The starting design is an antibody Fv against a bacterial putative zinc ribbon domain-containing protein. Every structure and effect on binding described here is a computational prediction, not a measurement.

Target sequence: MNCESCAIPMPKPEDHGAGDITNKYCKFCAPDGNLRNREEVRQGWIKALMRWEKISIQEAEKKVDEAMPKMPAWRDS

Starting design: VH: EVQLVESGGGLVQPGGSLRLSCAASGFTFSDHAMHWVRQSPGKGLEWVARIEPKSGDTRYADSVKGRFTISADTSKNTAYLQMNSLRAEDTAIYYCSRGDPFLEDVLDYWGQGTLVTVSS VL: DIQMTQSPILLSASVGDRVTITCRASQDVKNFLAWYQQRTNGSPRLLIYSVSLLQSGVPSRFSGSRSGTDFTLTISSLQPEDEADYYCQQNLSDHPTFGAGTKVEIK

Folding the sequences together gives this model.
């Protein structure tokens, strides 16, 4: 199961928001169980890609800005 | 209640060593990057080091790289700063701070600080 | 390293005044900017992150904005408890950096 906000895999209960396996958002996007502000998620996703893929902010911004509007949490905004 | 308590500061001669500890409580320690930030009268706030406890990923300011080592023990909910080859310019109050789980360099809680004085 | 230049260094104002502190980044930091408050004998406290988002428990009289590489912290009506040092921080780069601080005094 992947986070419906940022697409990261959530294979374990602790990967889900508030440790609730029924939560469709991950612990990063919904640390208290409720989905964060869109800009918070955008910034976190950008920083995570820069670390994981070792890419520039410009490349990360482009990837996030292309992917994020397609996610279930954000595609209507 | 989130708490961060620093300890291990003191007076040390140039070239000496100290180990700082940051005991954490009130949150899931492994979910947060842990930081050391120091403050001195002449230089204000200066970020020193960061560790992500799960991965062990670390980063250091250029001014301390090779001399300081940040570490974490998740079983004790404690972060450490091993400071070697200390210099007079390392004299500061050292704060432990917690990063947001996702915005890891946004420092949402800070300890009380511990004073390190490096003097002959 | 990205330098953060704060102004003014010292600001003296009366209770009820609108207070504005500025911070300029030496290069584009996008929206990766936070503001911290430090009262006399206290530790820094997060006020604002991502330019304009208030940390939980921070009064709504605090706000933040951006114009390019210039960032502003505003206190809409200064209160006695707002007497403190204020620091901006960029957190885009691998080496976060702080401004030198602005001291806000009640006159």
């Amino acid at each position: 199961m992947n986070c419906e906000s940022c697409a990261i895999p959530m294979p374990k209960p602790e990967d889900h928001g508030a440790g609730d396996i029924t939560n469709k958002y991950c612990k990063f996007c919904a640390p208290d169980g409720n989905l964060r502000n869109r800009e918070e998620v955008r910034q976190g996703w950008i920083k995570a890609l820069m670390r994981w893929e070792k890419i520039s902010i410009q490349e990360a911004e482009k990837k996030v800005d292309e992917a994020m509007p397609k996610m279930p949490a954000w595609r209507d905004s | 209640e989130v708490q961060l308590v620093e300890s291990g500061g003191g007076l040390v001669q140039p070239g000496g060593s100290l180990r700082l500890s940051c005991a954490a409580s009130g949150f899931t320690f492994s979910d947060h990057a842990m930081h050391w930030v120091r403050q001195s009268p002449g230089k204000g706030l200066e970020w020193v080091a960061r560790i992500e406890p799960k991965s062990g990923d670390t980063r250091y300011a250029d001014s301390v790289k090779g001399r300081f080592t940040i570490s974490a023990d998740t079983s004790k909910n404690t972060a450490y700063l091993q400071m070697n080859s200390l210099r007079a310019e390392d004299t500061a109050i050292y704060y432990c701070s917690r990063g947001d789980p996702f915005l890891e360099d946004v420092l949402d809680y800070w300890g009380q600080g511990t004073l390190v004085t490096v003097s002959s | 390293d990205i330098q953060m230049t704060q102004s003014p260094i010292l600001l003296s104002a009366s209770v009820g005044d609108r207070v504005t502190i500025t911070c300029r980044a030496s290069q584009d930091v996008k929206n990766f900017l936070a503001w911290y408050q430090q009262r006399t004998n206290g530790s820094p406290r997060l006020l604002i992150y991502s330019v304009s988002l208030l940390q939980s428990g921070v009064p709504s009289r605090f706000s933040g904005s951006r114009s390019g590489t210039d960032f502003t912290l505003t206190i809409s009506s200064l209160q006695p408890e707002d007497e403190a040092d204020y620091y901006c921080q960029q957190n885009l780069s691998d080496h976060p950096t702080f401004g030198a601080g602005t001291k806000v005094e009640i006159k």

Numbering is sequential along each chain. Binder residues are labelled heavy or light, and unlabelled residues are the target's.

The Fv sits mainly on the helix running from Glu39 to Arg51. In CDR-H3, heavy Phe102 nestles among Phe28, Val41, Gly44 and Trp45, while heavy Asp100 and heavy Glu104 form salt bridges with Arg36 and Arg51, respectively. In CDR-L1, light Phe32 lies across Gln43, Ile46, Lys47 and Ile57, and light Lys30 pairs with Glu61. Heavy Arg50 and heavy Lys54 sit near like charges, Arg51 and Lys27.

## Mutant 1: heavy Leu103Tyr

Heavy Leu103Tyr makes predicted binding much worse. The leucine rests on Glu40 and Gln43. Tyrosine keeps both, reaches Gly44 and hydrogen bonds to the Glu40 backbone. Elsewhere, heavy Glu104 gains packing against Arg51, and light Lys30 loses packing against Glu61. These contacts do not explain so large a drop, though the ring may be too bulky beside the helix.

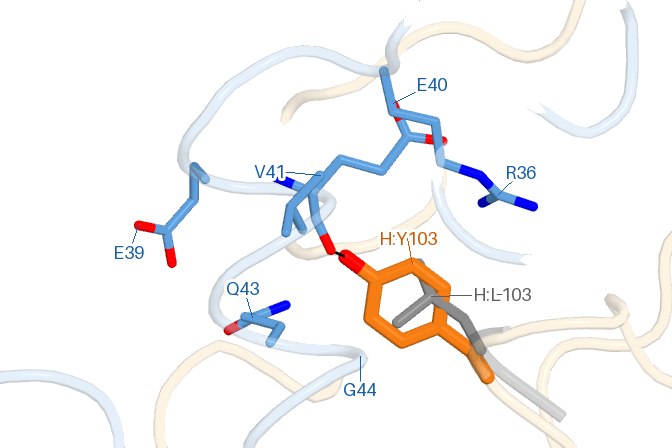
Heavy Leu103Tyr beside Glu40, Gln43 and Gly44, with the old side chain gray, the new one orange and target residues blue. These views use one predicted model apiece and draw its polar contacts as dashes; the text counts only contacts that most of the models share.

## Mutant 2: heavy Lys54Arg, light Phe32Leu

With heavy Lys54Arg and light Phe32Leu, modelled binding comes out far weaker than for the parent, the best design so far. Arginine leaves a positive charge near Lys27. Leucine retains only Lys47 from the ring's footprint, and light Asn31 loses its backbone hydrogen bond with Gln43. Losing the ring is the likelier cause, although the substitutions are not separated.

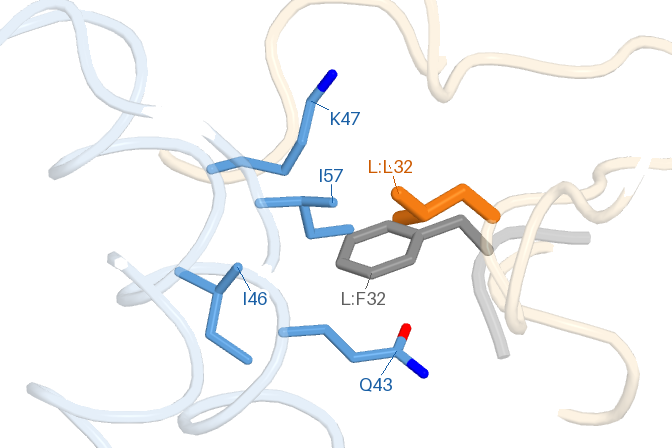
Light Phe32Leu with Gln43, Ile46, Lys47 and Ile57.

## Mutant 3: heavy Phe102Met

Heavy Phe102Met leaves predicted affinity about as it is. Methionine still meets Phe28, Val41 and Gly44, and trades Trp45 for Cys29. A flexible hydrophobic chain can apparently stand in for the ring. The parent keeps phenylalanine.

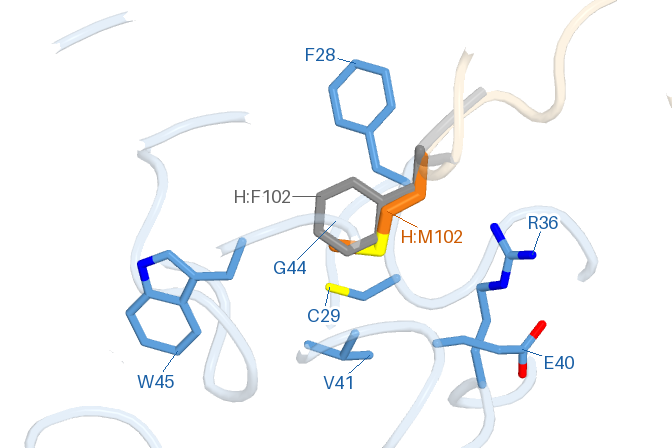
Heavy Phe102Met among Phe28, Cys29, Val41, Gly44 and Trp45.

## Mutant 4: light Leu92Val

Introducing light Leu92Val keeps computed affinity roughly level. This CDR-L3 position retains its backbone hydrogen bond with Lys47, but the shorter valine misses Ile57, suggesting that this contact contributes little. Leucine stays.

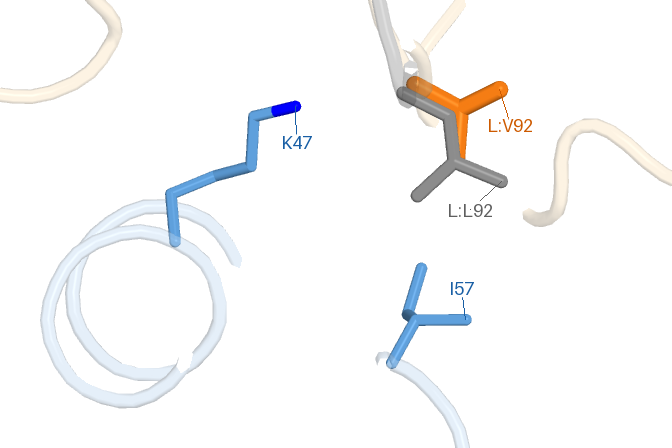
Light Leu92Val near Lys47 and Ile57.

## Mutant 5: light Phe32His

Light Phe32His sharply worsens predicted binding. The complex cannot be placed reliably, so the histidine's contacts are unknown. A smaller, more polar ring may be a poor match for Ile46, Ile57 and the aliphatic stem of Lys47.

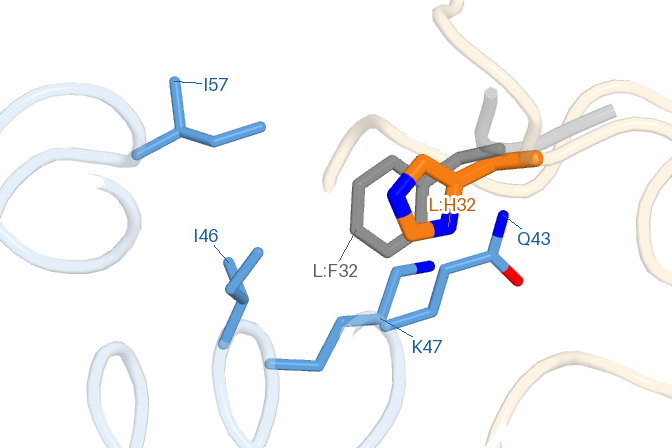
Light Phe32His with Gln43, Ile46, Lys47 and Ile57.

## Mutant 6: light Asn31Lys, Phe32Trp, Leu53Ile

With light Asn31Lys, Phe32Trp and Leu53Ile, computed binding falls far below the parent's. Lysine keeps the backbone hydrogen bond with Gln43 and adds contact with Glu39, while tryptophan covers the same residues as phenylalanine. Isoleucine holds Glu40 but loses Asn37, and light Lys30 slips off Ile57. These modest changes neither explain the size of the loss nor single out a substitution.

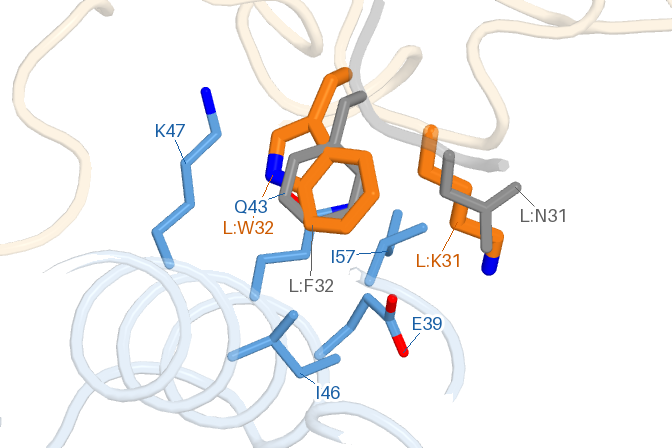
Light Phe32Trp and Asn31Lys with Glu39, Gln43, Ile46, Lys47 and Ile57.

## Mutant 7: heavy Glu104Pro, light Asn31Tyr

Heavy Glu104Pro with light Asn31Tyr greatly weakens predicted affinity. Proline replaces the salt bridge to Arg51 with packing. Tyrosine keeps the backbone hydrogen bond and leans on Glu39 and Gln43, but light Phe32 loses Ile46 and Ile57, and light Lys30 loses packing against Glu61. Proline may constrain CDR-H3, or tyrosine may displace CDR-L1.

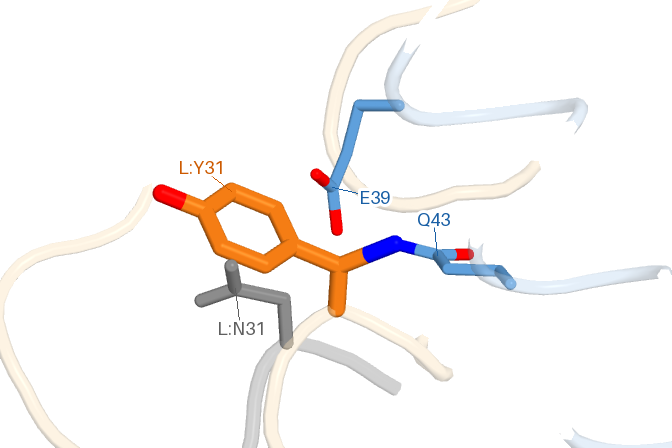
Light Asn31Tyr beside Glu39 and Gln43.

## Mutant 8: light Lys30Arg

Introducing light Lys30Arg raises predicted affinity, and this mutant becomes the parent. Like lysine, arginine lies against Ile57 and Glu61 and forms a salt bridge with the latter, while light Phe32 loses Ile46 and Ile57. The contacts show no obvious gain, but the broad guanidinium group may pair better with the carboxylate.

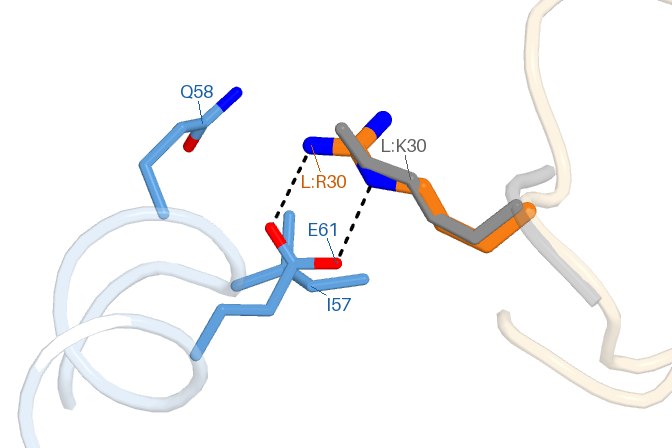
Light Lys30Arg with Ile57, Gln58 and Glu61.

## Mutant 9: light Phe32Tyr

Predicted binding holds about steady after light Phe32Tyr. Either ring rests on Gln43 and Lys47 in this parent, and tyrosine adds a hydrogen bond to the Gln43 backbone. That bond may only repay the cost of stripping water from the hydroxyl. The substitution is not kept.

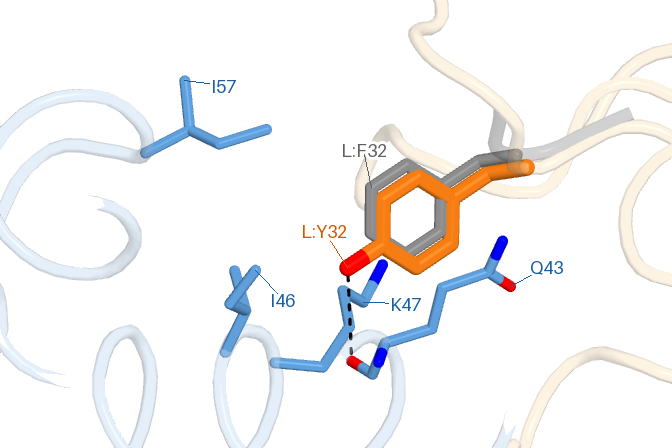
Light Phe32Tyr with Gln43, Ile46, Lys47 and Ile57.

## Mutant 10: heavy Leu103Tyr

With heavy Leu103Tyr, now alongside light Arg30, modelled binding is weaker than the parent's. Tyrosine again adds Gly44 and a hydrogen bond to the Glu40 backbone. Losing on both parents suggests a cost in fit that the extra contacts cannot offset.

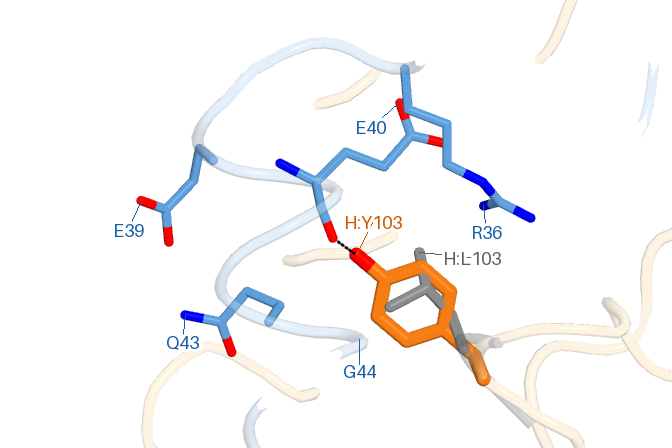
Heavy Leu103Tyr near Glu40, Gln43 and Gly44.

## Mutant 11: heavy Asp31Phe, light Ser50Pro

Heavy Asp31Phe with light Ser50Pro improves predicted affinity, and both pass into the parent. In CDR-H1, phenylalanine gives up the salt bridge to Lys27 and lies against Glu14 and Lys27. In CDR-L2, proline exchanges a hydrogen bond to Gln43 for packing against Glu39 and Gln43. Heavy Leu103 gains Gly44, while heavy Glu52 loses a salt bridge to Arg51. Covering these side chains may be worth more than the polar bonds were, but neither substitution can be credited alone.

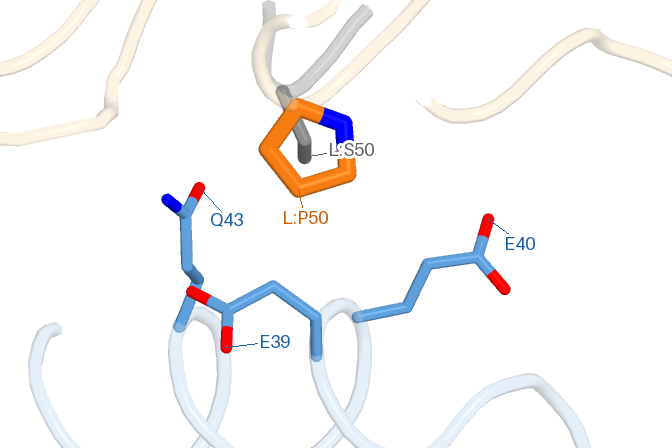
Light Ser50Pro with Glu39, Glu40 and Gln43.

## Mutant 12: heavy Phe31Trp, heavy Phe102Leu, light Arg30Leu

Introducing heavy Phe31Trp, heavy Phe102Leu and light Arg30Leu steeply lowers computed affinity. Tryptophan leaves Glu14 and Lys27 without finding a lasting partner. Heavy Leu102 keeps Phe28 and Gly44 and meets Arg36, but loses Val41 and Trp45. Light Leu30 retains Ile57 and forfeits the Glu61 salt bridge. Any of these losses could matter, and a new salt bridge from heavy Asp105 to Lys47 does not compensate.

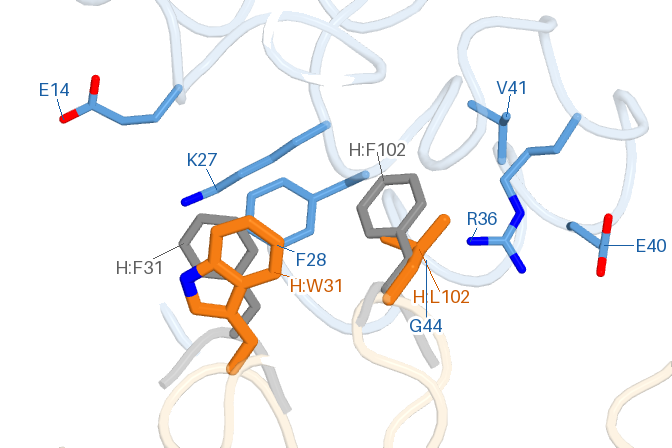
Heavy Phe102Leu and Phe31Trp with Glu14, Lys27, Phe28, Arg36, Val41 and Gly44.

## Mutant 13: light Phe32Tyr, Leu53Ile

Light Phe32Tyr and Leu53Ile together worsen predicted binding. In this parent, phenylalanine again reaches Ile46 and Ile57, which tyrosine gives up while hydrogen bonding to the backbone and side chain of Gln43. Isoleucine keeps Asn37 and Glu40, and light Pro50 gains Glu40. The lost hydrophobic contact may contribute, but the cause is not isolated.

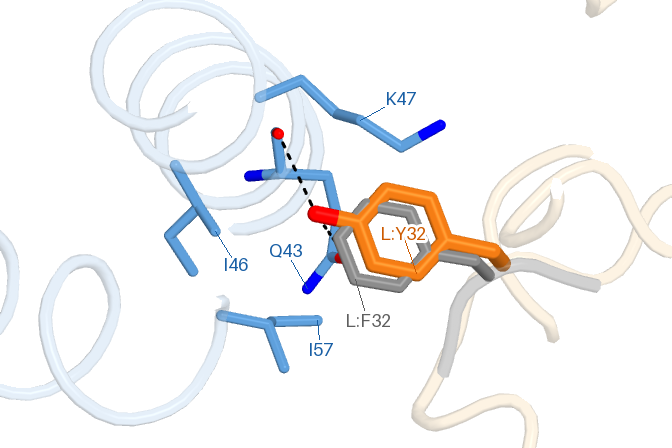
Light Phe32Tyr near Gln43, Ile46, Lys47 and Ile57.

## Mutant 14: heavy Pro101Ile, heavy Glu104Ile, light Asn91Asp

With heavy Pro101Ile, heavy Glu104Ile and light Asn91Asp, modelled binding comes out stronger than the parent's, and all three are carried forward. Where proline only grazes Phe28, Pro31 and Arg36, heavy Ile101 settles against Lys27 and Phe28. Heavy Ile104 lies against Arg51 in place of the salt bridge, and heavy Leu103 picks up contact with Glu40. Light Asp91 keeps the backbone hydrogen bond with Lys47 and brings a negative charge near it. Fuller packing, charge complementarity or both could account for the gain.

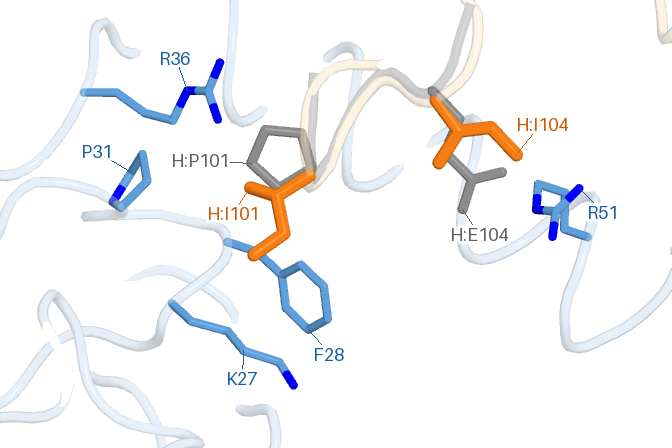
Heavy Pro101Ile and Glu104Ile with Lys27, Phe28, Pro31, Arg36 and Arg51.

## Mutant 15: light Leu53Ile

Light Leu53Ile alone leaves predicted affinity essentially unchanged. Isoleucine keeps Asn37 and loses Glu40, which light Pro50 now touches, perhaps balancing the loss. The parent retains leucine.

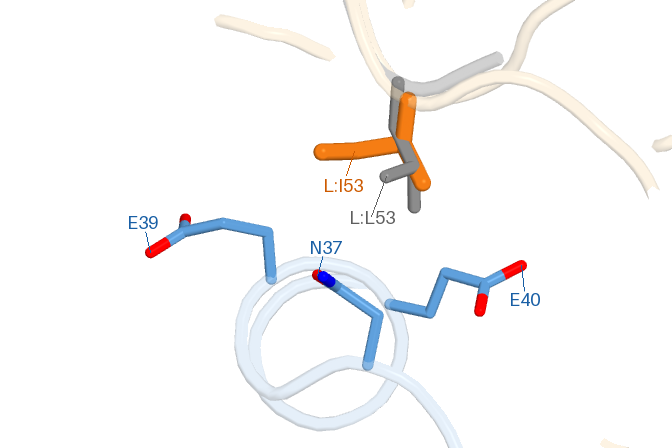
Light Leu53Ile with Asn37, Glu39 and Glu40.

## Mutant 16: heavy Lys54Asn

Introducing heavy Lys54Asn keeps computed affinity about the same. Asparagine removes the like charge near Lys27 but makes no stable contact, so repulsion at this CDR-H2 position probably costs little. Lysine stays.

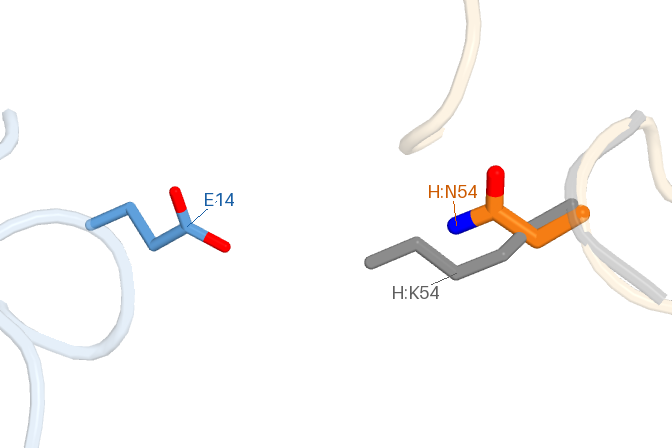
Heavy Lys54Asn shown with Glu14.

## Mutant 17: light Phe32Tyr

Predicted binding roughly holds when this parent takes light Phe32Tyr. Tyrosine keeps Gln43 and Lys47 and bonds to the Gln43 backbone, but loses Ile46 and Ile57, while heavy Leu103 loses Glu40. The exchange appears even, and phenylalanine remains.

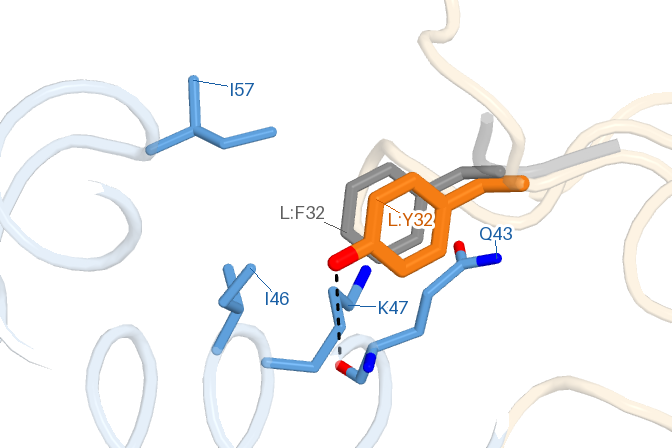
Light Phe32Tyr beside Gln43, Ile46, Lys47 and Ile57.

## The final design

Mutant 14 is the best overall, with a confidently modelled interface and predicted binding far better than at the start. It carries heavy Asp31Phe, Pro101Ile and Glu104Ile, and light Lys30Arg, Ser50Pro and Asn91Asp.

Final design: VH: EVQLVESGGGLVQPGGSLRLSCAASGFTFSFHAMHWVRQSPGKGLEWVARIEPKSGDTRYADSVKGRFTISADTSKNTAYLQMNSLRAEDTAIYYCSRGDIFLIDVLDYWGQGTLVTVSS VL: DIQMTQSPILLSASVGDRVTITCRASQDVRNFLAWYQQRTNGSPRLLIYPVSLLQSGVPSRFSGSRSGTDFTLTISSLQPEDEADYYCQQDLSDHPTFGAGTKVEIK

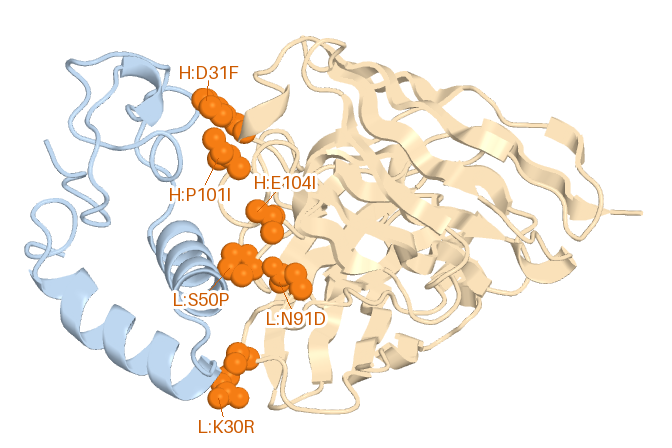
The final complex, with the target pale blue, the binder pale orange and side chains that differ from the start as orange spheres.

## What this target wants

The predictions favor a hydrophobic CDR-H3 tip next to the salt bridge between heavy Asp100 and Arg36. That means phenylalanine or methionine at heavy 102 against Phe28, Val41 and Gly44, leucine at heavy 103, and flanking isoleucines at heavy 101 and 104. On the light chain, they favor arginine at light 30 facing Glu61 and phenylalanine at light 32 over Gln43 and Lys47, where tyrosine is tolerated as a lone substitution.

Nonpolar contact with the target's long polar side chains, as at heavy Phe31 and light Pro50, also appears favorable. Those residues, the isoleucines and light Asp91 are supported only in combination. Heavy 54, light 53 and light 92 each accept the single change tried.

The predictions argue against tyrosine at heavy 103 and histidine at light 32. Leucine or tryptophan at light 32, larger residues at light 31, leucine at light 30 or heavy 102, tryptophan at heavy 31 and proline at heavy 104 also warrant caution, though each fares badly only in mutants carrying other substitutions.